Side-chain replacements in a minibinder against a DUF6314 protein

The target is a DUF6314 domain-containing protein from Rhodobacterales.

Target sequence: MTLQLADFTGLWTISRQIDDRRAASGQGAARLAGTCDFTLDSEGLMQEERGLLYMPGVDTPFEAARRYLWRAEGALITVFFDDGRYFHSFDPCQTHPEAYHDCTPDRYEVRYDFSKWPIWRARWRVIGPRKDYVSVTEYWRAPSGGAGLNGTAY

Starting binder sequence: MLWMRARILDGDGRPAILQADADQYRGDIRLDVRLFDADGNELIRIIADFMADGIQSVRLEKATARYNPALTADIEEMINSGRTAAETAAPNPQ

Co-folded model of the target and the binder:
Amino acid sequence: MTLQLADFTGLWTISRQIDDRRAASGQGAARLAGTCDFTLDSEGLMQEERGLLYMPGVDTPFEAARRYLWRAEGALITVFFDDGRYFHSFDPCQTHPEAYHDCTPDRYEVRYDFSKWPIWRARWRVIGPRKDYVSVTEYWRAPSGGAGLNGTAY
Amino acid sequence: MLWMRARILDGDGRPAILQADADQYRGDIRLDVRLFDADGNELIRIIADFMADGIQSVRLEKATARYNPALTADIEEMINSGRTAAETAAPNPQ
């Protein structure tokens, strides 16, 4: 895969499953369904994820949102938290790049999968003294958000 | 920053917004949970802390609205859901 930062631009539909590996058997996974919008800013892309979070055993979903900043830095894409602090970097030319972020005592590890672009996945594992989660997000081009090419975003 | 929001009823049965802003720093999670009335006035503020070493605390910072069992349940659900969301989201070290 020979992707670059610009290839991520626009609106994506997302589906996320969050599996708590310490949870009791038979307790369902948390799920998020929504959008991920990569919009241009002065230095690259701003990633805004927004969706409905469905927690196991909770009838009403919560609206949830988060932001990151994506920058091209040489051959890498570097992802920052929305306050500008470093999160991780990966090589978008690899089909399955891996990265990590240490937030002591926890470690966040990611493996991306670009093999079926424009469908792509991010698999995060969160490991710490009181945490053991696997979160998998799948991204598809949204009908209205591919850089505004084919319609109105909702 | 991670936030979560729900439209609920306050202790008097009036429309309200319950919102949690979640921060994680070095494995410590802080939820800033606030209830707003329809005019945007803050009725309740709760700080819930979940430390990396397992210590937990919930502190009531403001309570100018009446509680009832339904509101208490909604707040507890927001705290529990926000904790899980923060634990699995990329941290935002502050």
């Amino acid at each position: 895969m020979t992707l670059q930062l610009a290839d991520f631009t626009g609106l994506w539909t997302i589906s996320r499953q969050i599996d708590d590996r310490r949870a009791a058997s038979g307790q369902g996974a948390a799920r998020l369904a929504g959008t991920c919008d990569f919009t241009l800013d002065s230095e690259g892309l701003m990633q805004e994820e927004r969706g409905l979070l469905y927690m196991p055993g909770v009838d009403t979903p919560f609206e949830a949102a988060r932001r990151y900043l994506w920058r091209a830095e040489g051959a890498l894409i570097t992802v920052f938290f929305d306050d500008g602090r470093y999160f991780h970097s990966f090589d978008p030319c690899q089909t399955h790049p891996e990265a990590y972020h240490d937030c002591t005592p926890d470690r966040y590890e990611v493996r991306y999968d670009f093999s079926k672009w424009p469908i792509w996945r991010a698999r995060w594992r969160v490991i710490g003294p009181r945490k053991d989660y696997v979160s998998v997000t799948e991204y598809w081009r949204a009908p209205s958000g591919g850089a505004g090419l084919n319609g109105t975003a909702y | 920053m991670l936030w979560m929001r729900a439209r609920i009823l306050d202790g008097d049965g009036r429309p309200a917004i319950l919102q949690a802003d979640a921060d994680q720093y070095r494995g410590d999670i802080r939820l800033d949970v606030r209830l707003f009335d329809a005019d945007g006035n803050e009725l309740i503020r709760i700080i819930a802390d979940f430390m990396a070493d397992g210590i937990q605390s919930v502190r009531l910072e403001k309570a100018t609205a009446r509680y009832n069992p339904a509101l208490t349940a909604d707040i507890e659900e927001m705290i529990n859901s926000g904790r899980t969301a923060a634990e699995t989201a990329a941290p935002n070290p502050q």

Every structure and every statement about binding here comes from prediction, not measurement.

The first design changes binder Arg26 to Ile and Pro93 to Arg, both in loops, and is expected to enhance affinity. Arg26 only grazes target Cys103, Thr104 and Pro105, whereas the hydrophobic Ile26 settles against Cys103. Arg93 gives up proline's contact with target Phe81 and a backbone hydrogen bond to target Arg85, and lies against that like-charged residue. The isoleucine looks the more helpful, but neither replacement is tested alone. This design becomes the reference, the best so far and the basis for further replacements.

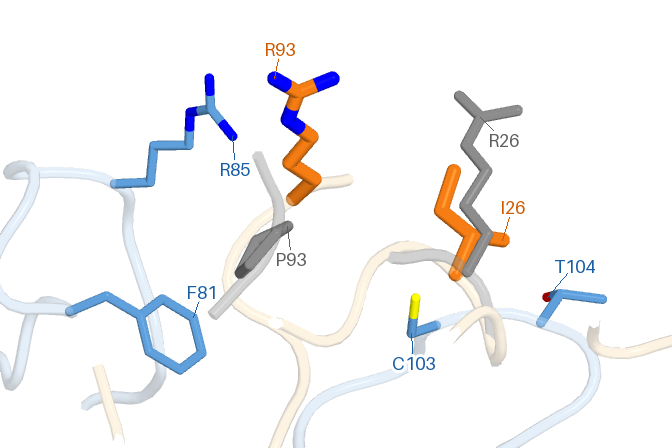
Arg26 to Ile and Pro93 to Arg, with old side chains gray, new ones orange, and target Phe81, Arg85, Cys103 and Thr104 blue. Throughout, dashed lines are the polar contacts of just the one model drawn; the text follows the consensus of the predictions, so the two can differ.

Changing binder Met4 to Phe and Gly54 to Asp is expected to reduce affinity sharply. Met4, in the first strand, rests on target Leu53, Phe62 and Ala64, while Gly54 just reaches target Arg130. The variant has no reliable modelled pose. A rigid ring may fit that hydrophobic patch poorly, or losing glycine may strain the binder's fifth strand.

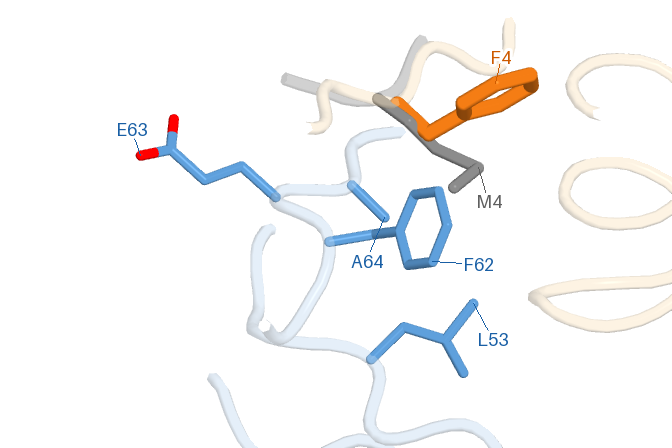
Met4 to Phe, beside target Leu53, Phe62, Glu63 and Ala64.

With Glu87 to Asn, in the binder's helix, a large drop in affinity is expected. In the reference, the glutamate lies along target Lys131 and Tyr133 and hydrogen bonds to the latter, while its backbone bonds to target Tyr108. The variant cannot be placed with confidence; perhaps asparagine is too short to keep the side-chain contacts.

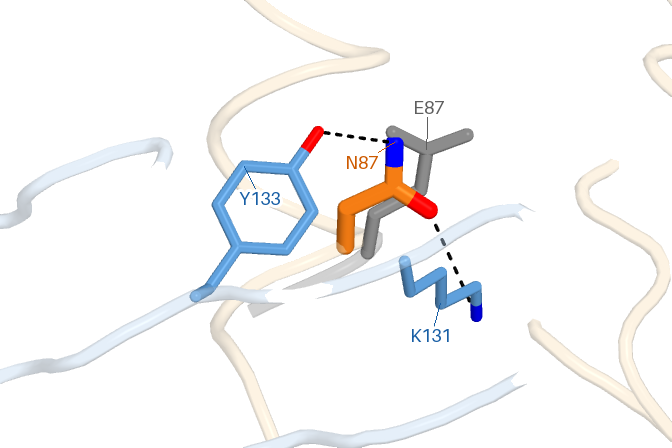
Glu87 to Asn, with target Lys131 and Tyr133.

At the same binder position, Glu87 to Leu is expected to reduce affinity greatly. No dependable complex emerges. Leucine offers packing surface but cannot hydrogen bond through its side chain, which suggests that packing alone is not enough beside target Tyr133.

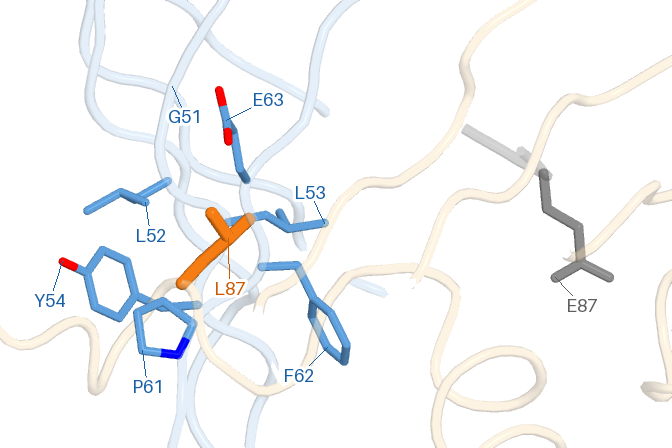
Glu87 to Leu, overlaid on the reference pose, with target Leu53, Tyr54 and Phe62.

Replacing binder Thr88 with Phe is expected to lower affinity steeply. This helix threonine nestles against target Ile18 and Tyr133. The variant's pose is uncertain, but a plausible reading is that a site suited to a small branched residue cannot take a ring.

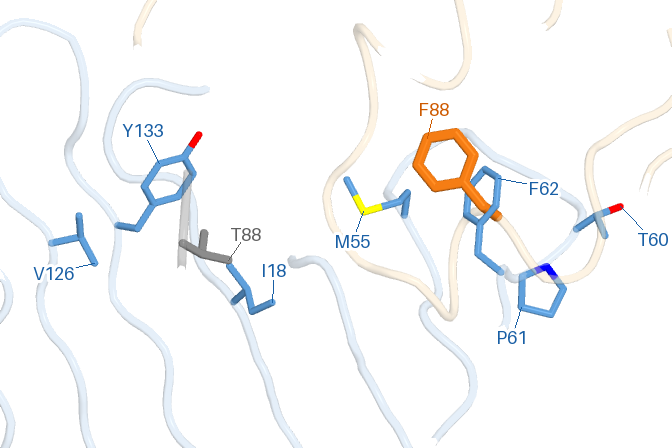
Thr88 to Phe, overlaid on the reference pose, with target Ile18, Met55, Phe62 and Tyr133.

Together, Glu87 to Ile and Ala89 to Lys in the binder's helix are expected to reduce affinity severely. Isoleucine removes the carboxylate that bonds to target Tyr133, and lysine adds length and positive charge where alanine's backbone bonds to target Tyr108. No credible pose results, and either change could be responsible.

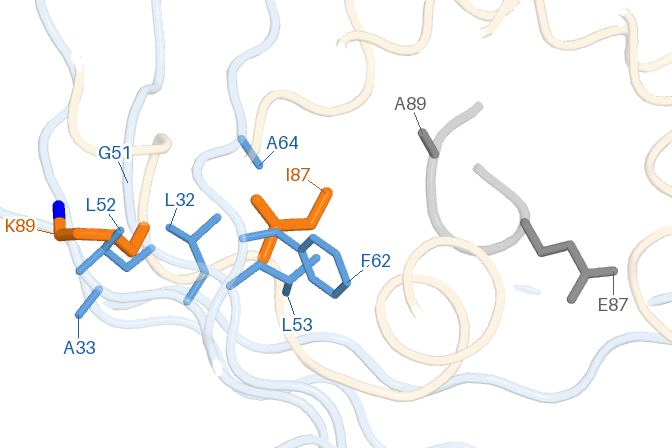
Glu87 to Ile and Ala89 to Lys, overlaid on the reference pose, with target Leu32, Leu53 and Phe62.

The next design pairs binder Met4 to Ala with Tyr25 to His, and its expected affinity is much reduced. Alanine would leave target Leu53 and Phe62 less covered, whereas Tyr25, in the second strand, only skims target Arg85. That points toward position 4, though a double replacement with no trustworthy pose cannot settle it.

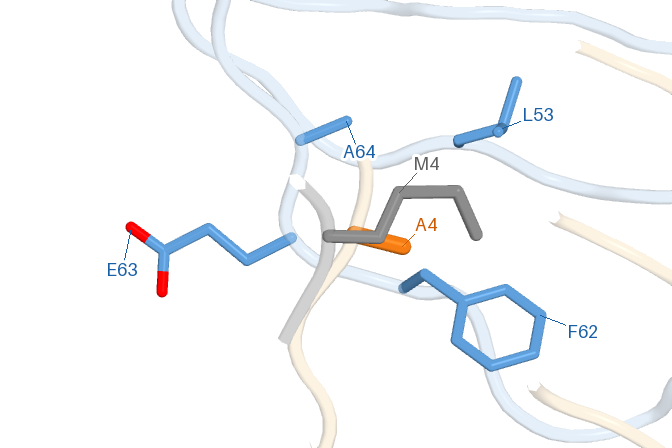
Met4 to Ala, overlaid on the reference pose, with target Leu53, Phe62 and Ala64.

Combining binder Met4 to Leu with Ala89 to Gln is expected to reduce affinity substantially. Leucine keeps a hydrophobic group for the patch around target Phe62, while glutamine puts a longer, neutral side chain on the helix. The binding arrangement is unresolved, so contacts do not explain the loss.

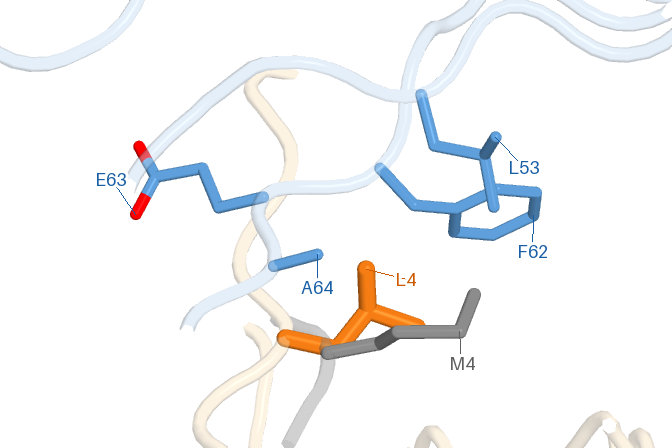
Met4 to Leu, beside target Leu53, Phe62, Glu63 and Ala64.

For Met78 to Tyr in the binder's helix, the expectation is far lower affinity. Methionine leans on target Phe62, as does the binder's first strand. A stiff ring with a hydroxyl may not fit this shared space, although there is no reliable pose to confirm it.

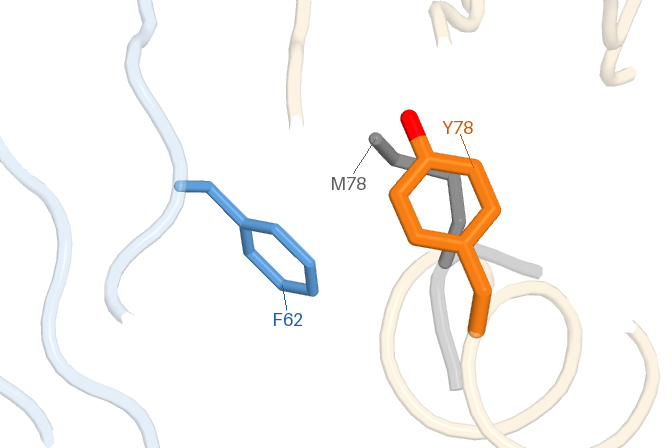
Met78 to Tyr, with target Phe62.

Binder Met4 to Arg with Glu77 to His is expected to reduce affinity heavily. Arginine brings a charge to the hydrophobic patch around target Phe62, and histidine alters a helix residue that touches target Val58. Either might be costly, and the variant finds no convincing placement.

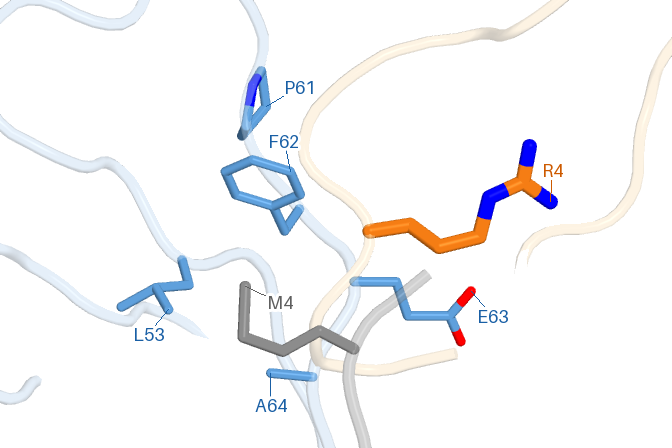
Met4 to Arg, overlaid on the reference pose, with target Leu53, Phe62 and Ala64.

Ala6 to Arg, in the binder's first strand, is expected to enhance affinity greatly. Alanine touches only target Phe62. Arginine keeps that contact, extends along target Thr60 and hydrogen bonds to its backbone, using both its hydrocarbon stem and its polar tip. This apparently outweighs the loss of backbone hydrogen bonds from binder Met1 and Asp53 to target Asp82 and Arg130, respectively. The reference now includes Arg6.

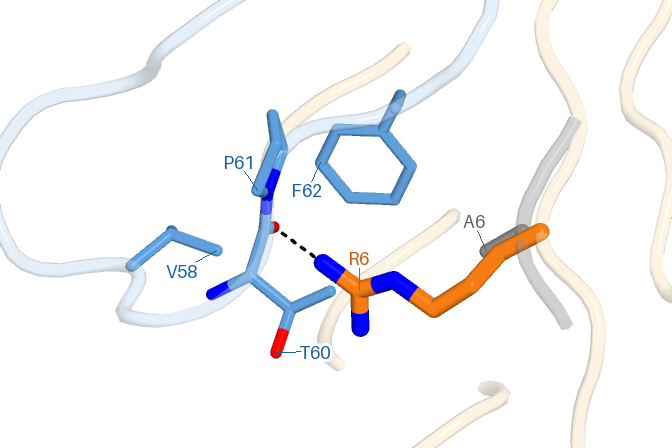
Ala6 to Arg, with target Val58, Thr60, Pro61 and Phe62.

On the same binder strand, Trp3 to Arg brings an expected gain in affinity. Tryptophan's packing against target Arg50, Glu63 and Ala65 disappears, but the backbone pairing with Ala65 survives. Elsewhere, binder Arg5 is no longer close to the like-charged target Arg50, binder Ala85 meets target Met55, and binder Arg93 forms a salt bridge with target Asp82. The benefit may therefore be indirect. Arg3 is carried forward.

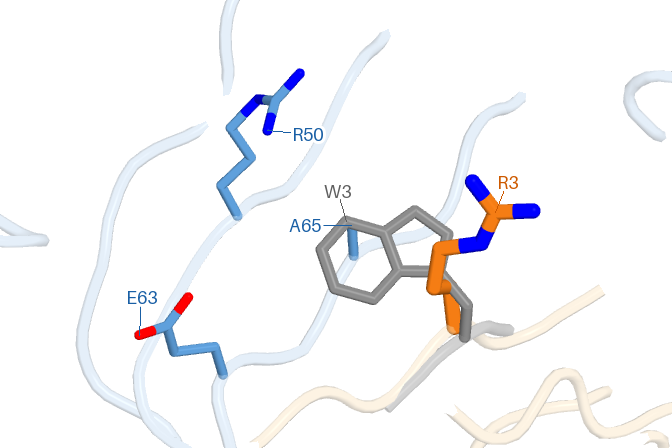
Trp3 to Arg, with target Arg50, Glu63 and Ala65.

Changing Ser81 to Ala in the binder's helix is expected to leave affinity about the same. Serine contacts target Phe62, and alanine contacts both Phe62 and Met55. The hydroxyl seems dispensable, with either small residue fitting. The reference keeps serine.

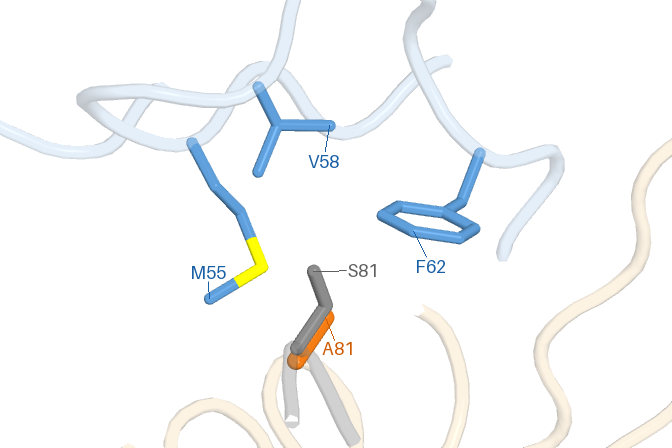
Ser81 to Ala, with target Met55, Val58 and Phe62.

One helical turn away, binder Glu77 to Trp is expected to reduce affinity strongly. Tryptophan keeps the contact with target Val58 and also reaches Phe62, but binder Arg6 loses its packing on Phe62 and binder Thr84 parts from target Met55. The large ring appears to gain its contact by displacing more useful ones.

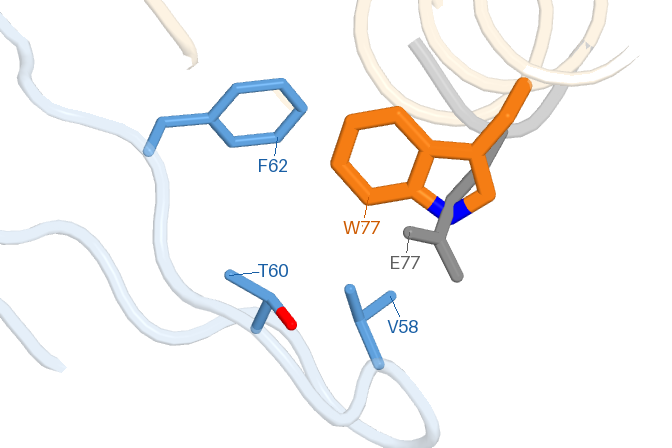
Glu77 to Trp, with target Val58, Thr60 and Phe62.

With Arg7 to Val in the binder's first strand, expected affinity falls a long way. Arginine forms a salt bridge with target Glu63, while valine makes no lasting contact. The binder shifts, and its Arg3, Arg5 and Arg6 lose their hydrogen bonds to the target backbone as its Met1 and Leu2 take up new contacts. The salt bridge probably helps hold the strands in register, and the reference retains it.

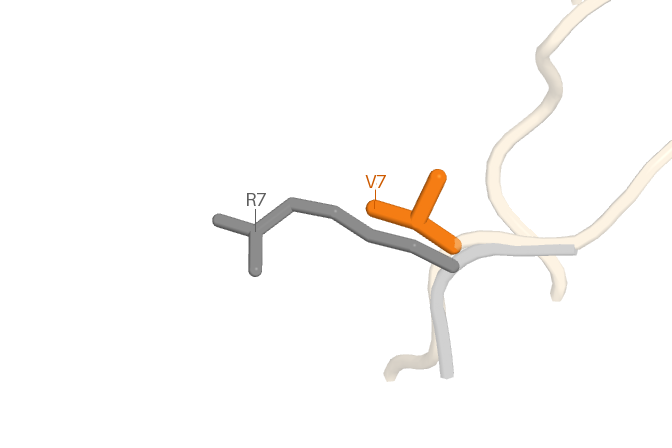
Arg7 to Val, with the reference binder overlaid on the variant's pose.

Combining binder Met4 to Leu with Ala89 to Glu is expected to enhance affinity. Methionine in the current reference touches only target Phe62, and leucine adds Ala64. Glu89 keeps the backbone hydrogen bond that alanine now makes to target Arg66 and adds salt bridges to target Arg16 and Arg66, despite the like charge of target Glu49 nearby. Leu4 fares poorly alongside Gln89, so the new charge is an attractive explanation, but that earlier design also lacks Arg3 and Arg6 and does not isolate the effect. Both replacements are kept.

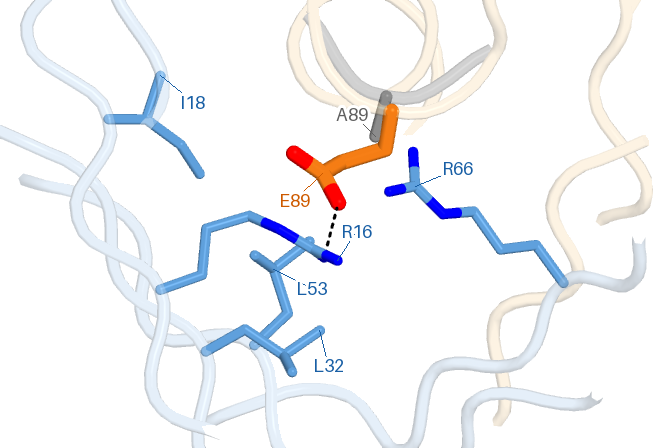
Ala89 to Glu, with target Arg16, Ile18, Leu32, Leu53 and Arg66.

This design is the best overall, with predicted affinity far above the start and a confidently modelled interface. It carries Trp3 to Arg, Met4 to Leu, Ala6 to Arg, Arg26 to Ile, Ala89 to Glu and Pro93 to Arg.

Final binder sequence: MLRLRRRILDGDGRPAILQADADQYIGDIRLDVRLFDADGNELIRIIADFMADGIQSVRLEKATARYNPALTADIEEMINSGRTAAETEAPNRQ

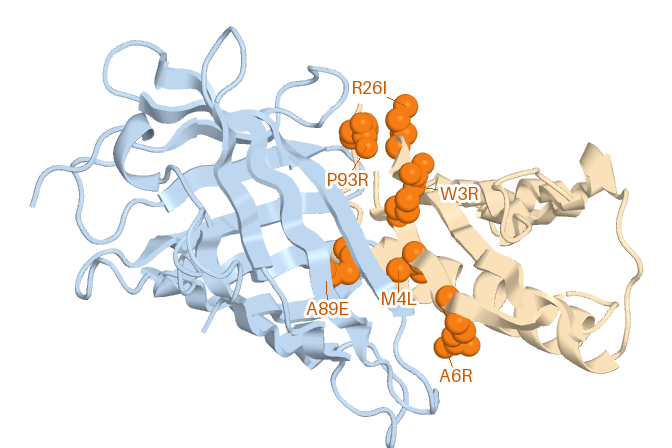
The whole final complex, with the target pale blue, the binder pale orange and side chains that differ from the start as orange spheres.

The predictions favor a binder strand whose positions 3 and 5 pair, backbone to backbone, with target Ala65 and Glu63. Along it they prefer a medium aliphatic residue at 4, arginine at 6 to reach target Thr60, and arginine at 7 to pair with target Glu63. On the binder's helix, they favor methionine at 78 and a small residue at 81 against target Phe62, glutamate at 87, which ends up paired with target Arg130, and a compact threonine at 88. Binder Glu89 facing target Arg16 and Arg66, and binder Arg93 facing target Asp82 and Asp83, also look suitable, though they, like Ile26, are tested only in pairs.

The predictions disfavor aromatic rings at binder positions 77, 78 and 88, and loss of the charged side chains at 7 and 87. Less certainly, since other replacements accompany them, they also disfavor tiny, aromatic or positively charged residues at position 4.